Antibody mutations at a helix-and-loop surface of HypA

The surface this antibody covers on HypA, a bacterial hydrogenase maturation factor, is built mostly from helices and neighbouring loops. It mixes hydrophobic side chains with acidic ones and stretches of exposed backbone.

Target sequence: MHELSITGQLLDITLEHAEKAMASRVLKVNLVIGDLTGFSEESIKFYFDILSEGTKANKALLYVTRVPVLVRCGQCRTEFTPGDRTWRCPLCEGAFDEIVKGREFYVESIEVE

Starting antibody Fv: VH: QVQLQESGPGLVKPSETLSLTCTVSGFPVSLNFLHWVRQAPGKGLEWLGVIYIGGNTDYNTPFTSRLTISVDTSKNQFSLKLSSVTAADTAVYYCARQFSPMLTHWGQGTLVTVSS VL: EIVLTQSPDFQSVTPKEKVTITCRASQSVFLRLHWYQQKPDQSPKLLIKHVELLESGIPSRFSGSGSGTDFTLTINSLEAEDAATYYCQQTYSSPWTFGQGTKLEIK

Predicted structure:
């Protein structure tokens, strides 16, 4: 399952940060997720609670910041967020040629004690 | 670099106390969950117990009256004491670190033989 | 306590073959099922965590699957260095327990 695998990686990264900080417990994880990843925040929180039990990250709160999709028009270079029904440039109706934002998945910071 | 190394006597007489020390580097013993596991010659792995951050312990049922796991933070070591040993306690003894809810880093093991 | 039963106890295999090892738990262990490899005269090494998640540095020919009580370790295209004893372990409830082991030998 996609969210199980990525959440396992999230937990490993979180525990690595806690070790470097010489922490006994993780209180909060600030996570950045791009909308283009397709990851469900709800599923990630569900698996994190399951996988983190018995670790320093047990019962840590996940705070998720979503990053909207941002693309660049191949014709006029305008950066835009695609709508529900079209991925064409709102100025020139050209197709995009680059994804600028929306693929992020990383731990921005953790809070520990 | 995470490393664990068991040390102690390789020969212990019946009825005496088996005493082992695990010396670790690369992490502080006081901020980790630390385990002992053993393996009788030609047999499988047997979990003995864990010491949690904060000092509480949890021992496998057959060992609750004989086993003590403890930490020495000043030496960055943790130890195992198993009292009233018999030939059935002859095994390779491993110390191990729990980074996630399983055993991620293991010592090399030390054979302890219980014999008169 | 939760009993883990592995099958087979022993298997002699030819290089490049696909190998499967099973582990059955006496009750559900959810995602708390892990696999270790122990080569002769070495300590165990973590291969797979949480049923199917490959530990860093482990070759991709190893995979895990299963749910609840029935779990499988698969080695696609066996290599000579894979001759070892394999153990499943549950960490769902204390005491933590291991399967009895499966020994793989190369023909």
């Amino acid at each position: 399952m996609h969210e199980l695998s990525i959440t396992g990686q999230l937990l490993d990264i979180t525990l690595e940060h806690a070790e470097k900080a010489m922490a006994s417990r993780v209180l909060k994880v600030n996570l950045v997720i791009g909308d283009l990843t397709g990851f469900s925040e709800e599923s990630i929180k569900f698996y994190f609670d399951i996988l983190s039990e018995g670790t320093k990250a047990n019962k840590a709160l996940l705070y998720v910041t979503r990053v909207p999709v941002l693309v660049r028009c191949g014709q006029c270079r305008t950066e835009f967020t695609p709508g529900d029904r079209t991925w064409r440039c709102p100025l020139c109706e050209g197709a995009f040629d680059e994804i600028v934002k929306g693929r992020e998945f990383y731990v921005e910071s953790i809070e520990v004690e | 670099q995470v490393q664990l190394q068991e040390s102690g006597p390789g020969l212990v007489k019946p009825s005496e106390t088996l005493s082992l020390t695990c010396t670790v580097s690369g992490f502080p013993v006081s901020l980790n969950f630390l385990h002992w596991v053993r393996q009788a010659p030609g047999k499988g792995l047997e979990w003995l117990g864990v010491i949690y951050i904060g000092g509480n312990t949890d021992y496998n049922t057959p060992f609750t009256s004989r086993l003590t796991i403890s930490v020495d933070t000043s030496k960055n070591q943790f130890s195992l004491k198993l009292s009233s040993v018999t030939a059935a306690d002859t095994a390779v003894y491993y110390c191990a670190r729990q980074f996630s809810p399983m055993l991620t880093h293991w010592g090399q093991g030390t054979l302890v033989t219980v014999s008169s | 306590e939760i009993v883990l039963t592995q099958s087979p106890d022993f298997q002699s295999v030819t290089p490049k073959e696909k190998v499967t090892i099973t582990c059955r738990a006496s009750q559900s262990v959810f995602l708390r099922l892990h696999w270790y490899q122990q080569k002769p005269d070495q300590s165990p090494k973590l291969l797979i965590k949480h049923v199917e998640l490959l530990e860093s540095g482990i070759p991709s020919r190893f995979s895990g699957s299963g749910s609840g009580t029935d779990f499988t370790l698969t080695i696609n295209s066996l290599e000579a260095e894979d001759a070892a004893t394999y153990y499943c372990q549950q960490t769902y409830s204390s005491p933590w327990t291991f399967g009895q082991g499966t020994k793989l030998e190369i023909k």

Residues are numbered sequentially along each chain, not by an antibody numbering scheme. Every structure and binding outcome here is predicted, and none is measured. Each trial mutates the best design so far and is compared with it; mutations carry forward only where stated.

1. What does the light-chain framework mutation K49N do? Prediction: a large loss of affinity. Light-chain K49 forms a salt bridge with target D12, and with asparagine there the antibody cannot be placed reliably. A shorter, neutral side chain probably cannot replace that charge pairing.

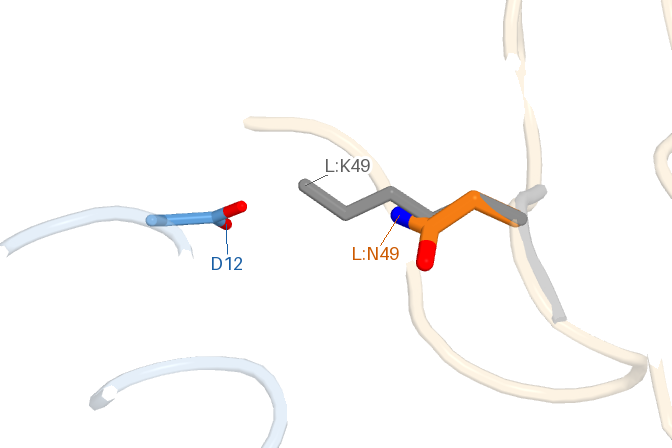
Light-chain K49N, laid onto the earlier design's pose, with the old side chain gray, the new one orange and target D12 blue. In every panel, a dashed line is a polar contact in that particular model; the discussion ignores those that don't recur across predictions.

2. How does light-chain R32K, in CDR-L1, fare? Prediction: affinity is higher, and the mutation is kept. Arginine hydrogen-bonds to the backbone of target I50 and E53 and rests against E53. Lysine bonds to the I50 backbone and lies against I50 instead, while light-chain L53 picks up target L4. The slimmer cation may let the light chain settle more snugly.

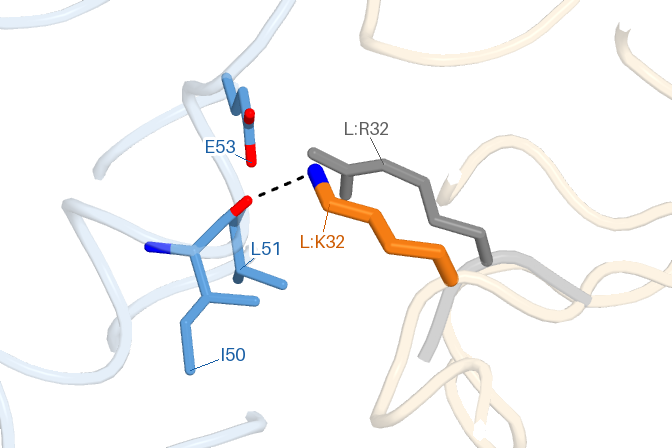
Light-chain R32K beside target I50, L51 and E53.

3. What follows from light-chain L53H, in CDR-L2? Prediction: a loss of affinity. Leucine covers target L4 and S5, whereas histidine shifts to Q9. Light-chain K32 gains contact with target L51, but this apparently does not repay the lost nonpolar packing near the start of the helix.

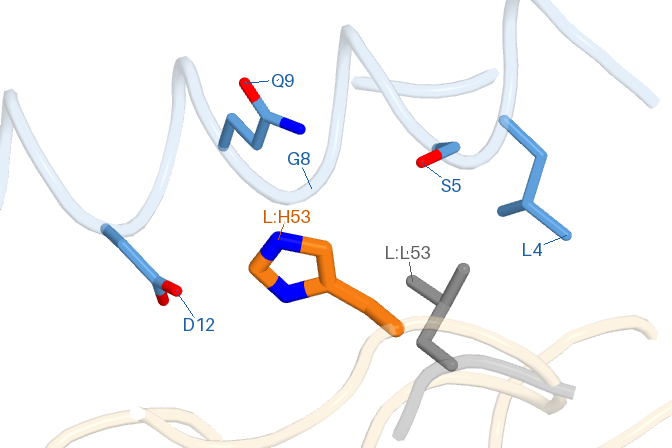
Light-chain L53H with target L4, S5, G8, Q9 and D12.

4. What happens with light-chain L31N, in CDR-L1? Prediction: affinity is much lower. Leucine sits against a hydrophobic cluster of target L4, Y47 and I50, and the asparagine variant has no dependable binding pose. A polar amide is likely a poor partner for this patch.

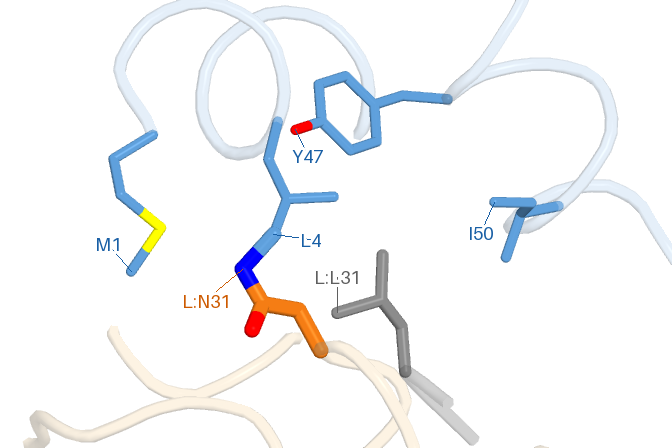
Light-chain L31N near target M1, L4, Y47 and I50.

5. Does heavy-chain F99R, in CDR-H3, change binding? Prediction: affinity is about the same, so phenylalanine stays. Its ring lies across target L15, E16 and E19, and arginine exchanges that packing for a salt bridge with E19. The two kinds of interaction seem to be worth roughly the same here.

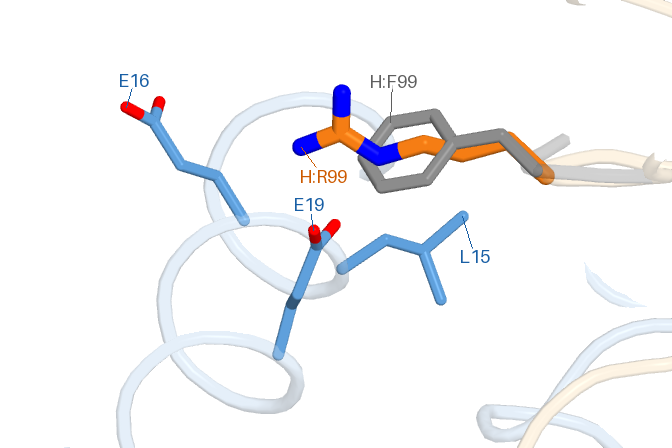
Heavy-chain F99R alongside target L15, E16 and E19.

6. What is the effect of heavy-chain P101W, in CDR-H3? Prediction: a large loss of affinity. Proline nestles against target T55, but with tryptophan the model finds no convincing arrangement of the complex. The bulky ring system probably has too little room beside this target loop.

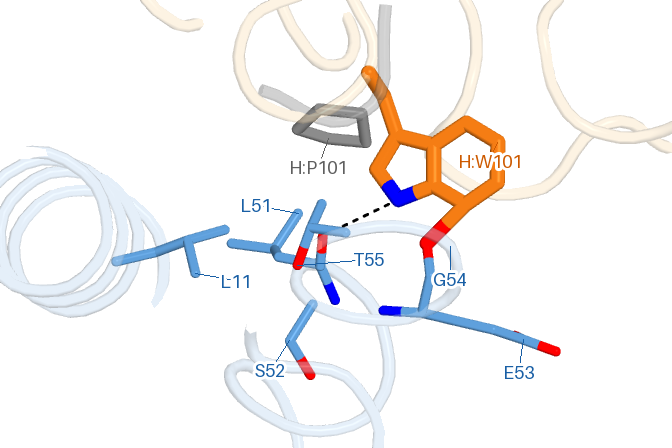
Heavy-chain P101W with target L11 and L51 through T55.

7. How do heavy-chain F99K/light-chain L53T fare together? Prediction: affinity is lower. Lysine trades the ring's packing on target L15, E16 and E19 for a salt bridge with E16. Threonine only grazes target S5, where leucine meets both L4 and S5. Trials 3 and 5 make the light-chain mutation the likelier cause, but neither substitution is tested alone.

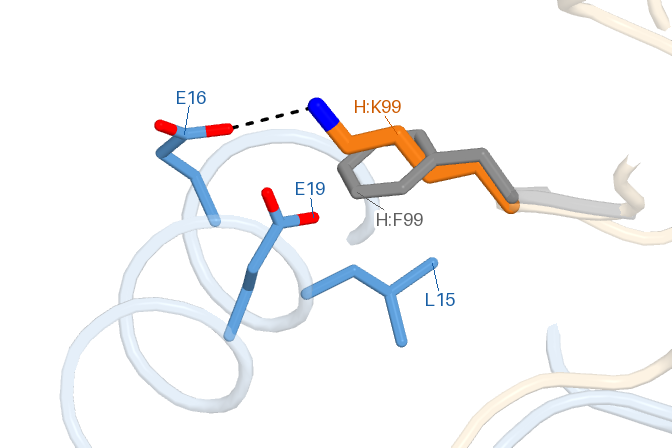
Heavy-chain F99K next to target L15, E16 and E19.

8. What does heavy-chain R97H, in CDR-H3, do? Prediction: a loss of affinity. Arginine makes a salt bridge with target E19, which histidine hardly reaches, and heavy-chain F33 loses contact with target G54. Histidine is shorter and mostly uncharged at neutral pH, which plausibly explains the difference.

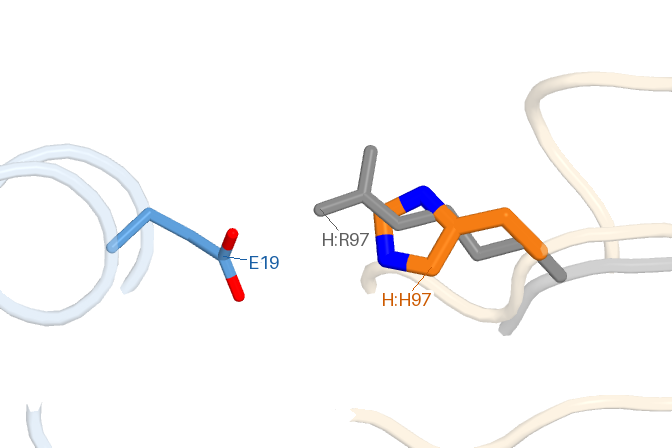
Heavy-chain R97H and target E19.

9. How does the design respond to heavy-chain P28S, in CDR-H1? Prediction: affinity is essentially unchanged, and proline is retained. Proline touches target M22, while serine makes no lasting contact. That suggests this particular contact contributes little.

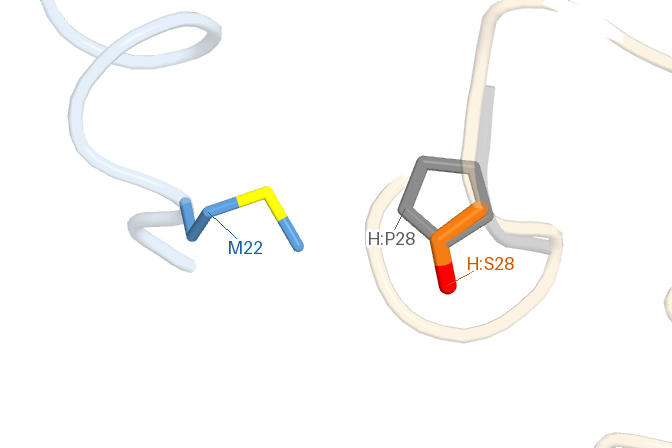
Heavy-chain P28S near target M22.

10. What comes of heavy-chain F33Y/light-chain S93G, in CDR-H1 and CDR-L3? Prediction: no appreciable change in affinity, and neither mutation is kept. Tyrosine lies against target G54 and T55 just as phenylalanine does, so the shared ring appears to do the same job. Light-chain position 93 has no consistent target contact as either serine or glycine.

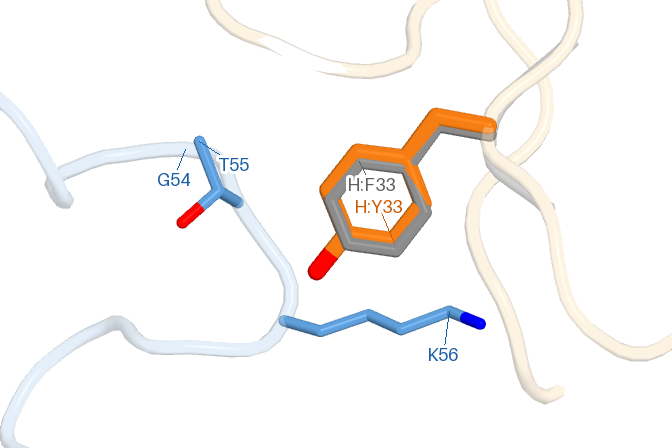
Heavy-chain F33Y beside target G54, T55 and K56.

11. What about heavy-chain L31W/R97Y, in CDR-H1 and CDR-H3? Prediction: affinity is far lower. Leucine fits against target M22 and S24 and makes a backbone hydrogen bond to K56, while arginine pairs with target E19. The double mutant yields no trustworthy pose. Added bulk and lost charge may both matter, and this trial cannot separate them.

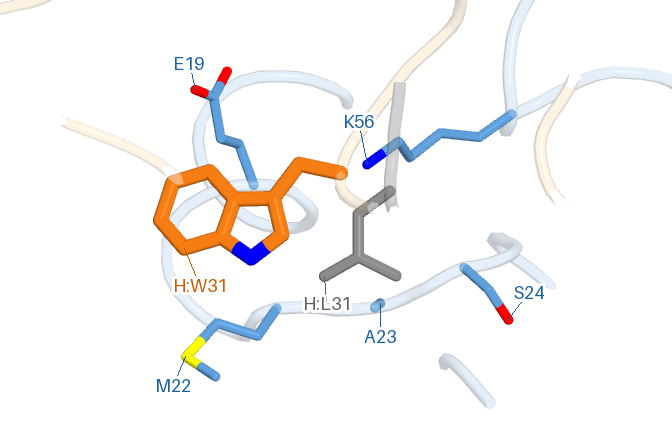
Heavy-chain L31W with target E19, M22, A23, S24 and K56.

12. How does heavy-chain R97W fare? Prediction: a loss of affinity. The salt bridge with target E19 disappears, and tryptophan finds no stable partner on the target. Heavy-chain F27 now touches E19, without making up the difference. Together with trial 8, this suggests that position 97 needs a positive charge with reach, which size alone cannot replace.

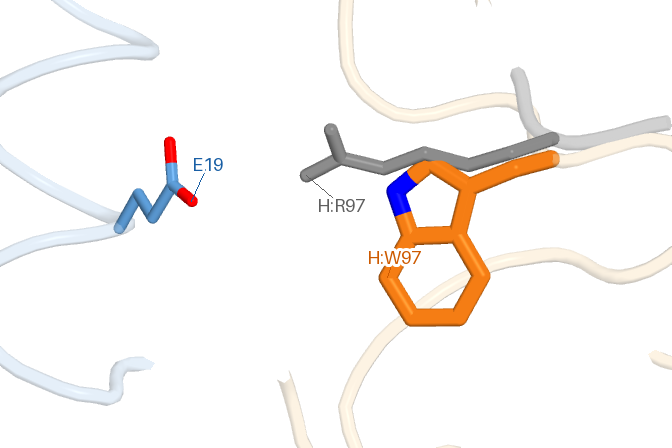
Heavy-chain R97W and target E19.

13. What does heavy-chain L31F do? Prediction: affinity is lower. Phenylalanine preserves the contact with target M22 and the backbone hydrogen bond to K56, but gives up leucine's contact with S24. A branched aliphatic side chain seems to match this spot better than a flat ring.

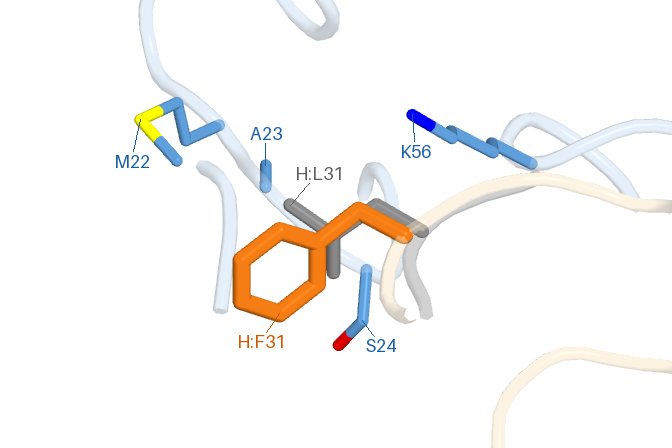
Heavy-chain L31F near target M22, A23, S24 and K56.

14. What is the effect of heavy-chain P101T? Prediction: a gain in affinity, and the mutation carries forward. Threonine rests on target G54, where proline rests on T55. Heavy-chain F99 adds contact with target D12, and light-chain K32 adds a hydrogen bond to the target L51 backbone. In exchange, packing is lost between heavy-chain F33 and target G54, and between light-chain K32 and target I50. A small residue without proline's backbone constraint may allow the interface to reseat.

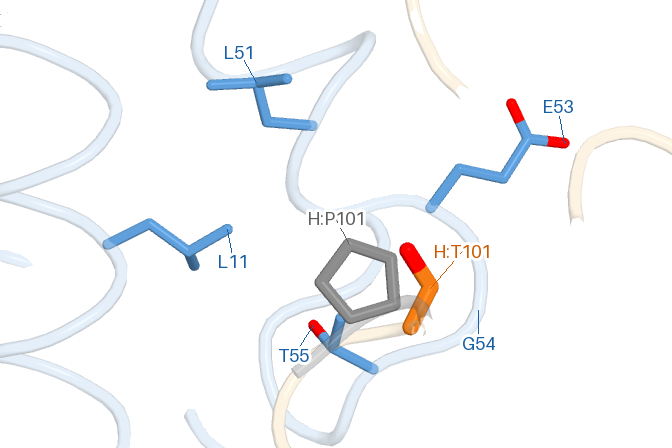
Heavy-chain P101T with target L11, L51, E53, G54 and T55.

15. What follows from light-chain K32N? Prediction: a large loss of affinity. In the best design so far, lysine hydrogen-bonds to the backbone of target I50, L51 and E53 and leans on L51. Asparagine merely brushes I50, and heavy-chain F99 loses target D12. Backbone carbonyls at the end of a helix suit a long, positive side chain, and asparagine probably lacks both the reach and the charge.

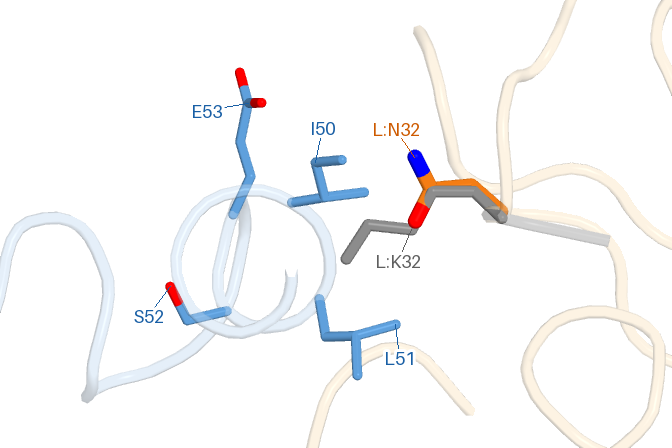
Light-chain K32N beside target I50, L51, S52 and E53.

16. How do heavy-chain S100G/light-chain F30I, in CDR-H3 and CDR-L1, fare together? Prediction: affinity is higher, and both mutations are kept. Isoleucine packs against target I50, whereas phenylalanine has no persistent contact. Serine skims target L11, L15, L51, G54 and T55, and glycine stays in faint contact with L15, G54 and T55. The new hydrophobic contact, a less crowded CDR-H3 or both could be responsible, since neither mutation is tested alone.

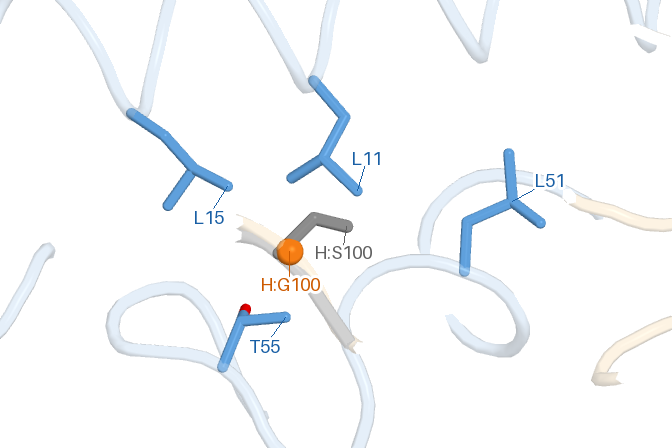
Heavy-chain S100G among target L11, L15, L51 and T55.

17. What happens with heavy-chain T101K? Prediction: a loss of affinity. Lysine keeps threonine's contact with target G54 and adds T55. However, light-chain K32 loses its hydrogen bonds to the backbone of target L51 and E53, while regaining packing on I50. Another long cation near this loop may crowd or repel light-chain K32, so an added contact can come at a neighbour's expense.

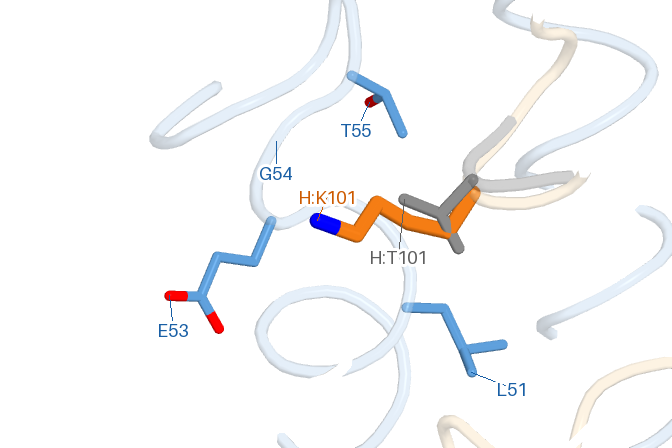
Heavy-chain T101K near target L51, E53, G54 and T55.

18. What comes of heavy-chain L31F/F99R? Prediction: affinity is lower. Phenylalanine at position 31 again loses target S24 while keeping M22 and the backbone bond to K56. Arginine at position 99 retains target E16 and forms a salt bridge with E19, but lets go of D12 and L15. The single mutations in trials 5 and 13 point to L31F as the likelier cause, although they are made on an earlier design.

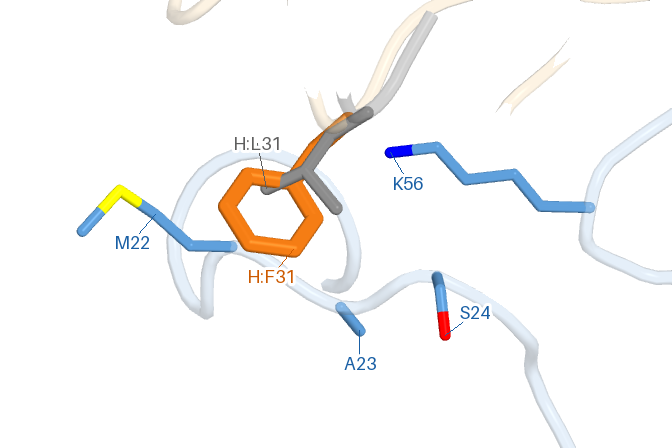
Heavy-chain L31F with target M22, A23, S24 and K56.

The best design overall is that of trial 16, which carries heavy-chain S100G/P101T and light-chain F30I/R32K. Its predicted affinity is much higher than that of the starting antibody, and its interface is modelled with confidence.

Final design: VH: QVQLQESGPGLVKPSETLSLTCTVSGFPVSLNFLHWVRQAPGKGLEWLGVIYIGGNTDYNTPFTSRLTISVDTSKNQFSLKLSSVTAADTAVYYCARQFGTMLTHWGQGTLVTVSS VL: EIVLTQSPDFQSVTPKEKVTITCRASQSVILKLHWYQQKPDQSPKLLIKHVELLESGIPSRFSGSGSGTDFTLTINSLEAEDAATYYCQQTYSSPWTFGQGTKLEIK

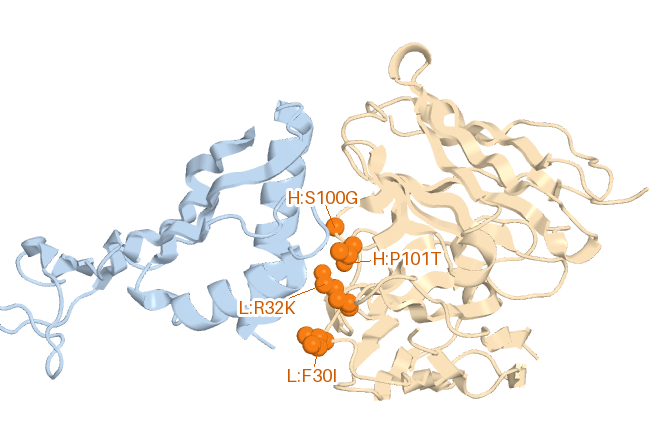
The whole final complex, with the target pale blue, the antibody pale orange and the side chains that differ from the start as orange spheres.

What does this surface of HypA want from a binder? The predictions favor long, positive side chains at specific sites: light-chain K49 opposite target D12, heavy-chain R97 opposite target E19, and light-chain K32 at the backbone of target I50, L51 and E53. At that last site lysine is preferred to arginine, and asparagine does far worse than lysine.

They also favor branched hydrophobic side chains: light-chain L31 on target L4, Y47 and I50, light-chain L53 on target L4 and S5, and heavy-chain L31 on target M22 and S24. In CDR-H3, position 101 does best with a small residue, threonine ahead of proline. Heavy-chain G100 and light-chain I30 are favored as a pair. There is more latitude at heavy-chain position 28, which tolerates serine, at 99, which tolerates arginine, and apparently at 33, where tyrosine keeps the same contacts.

The changes to avoid, on these predictions, are neutral replacements for the key positive residues, polar replacements for light-chain L31 or L53, an aromatic ring at heavy-chain 31, and a long or bulky side chain at heavy-chain 101.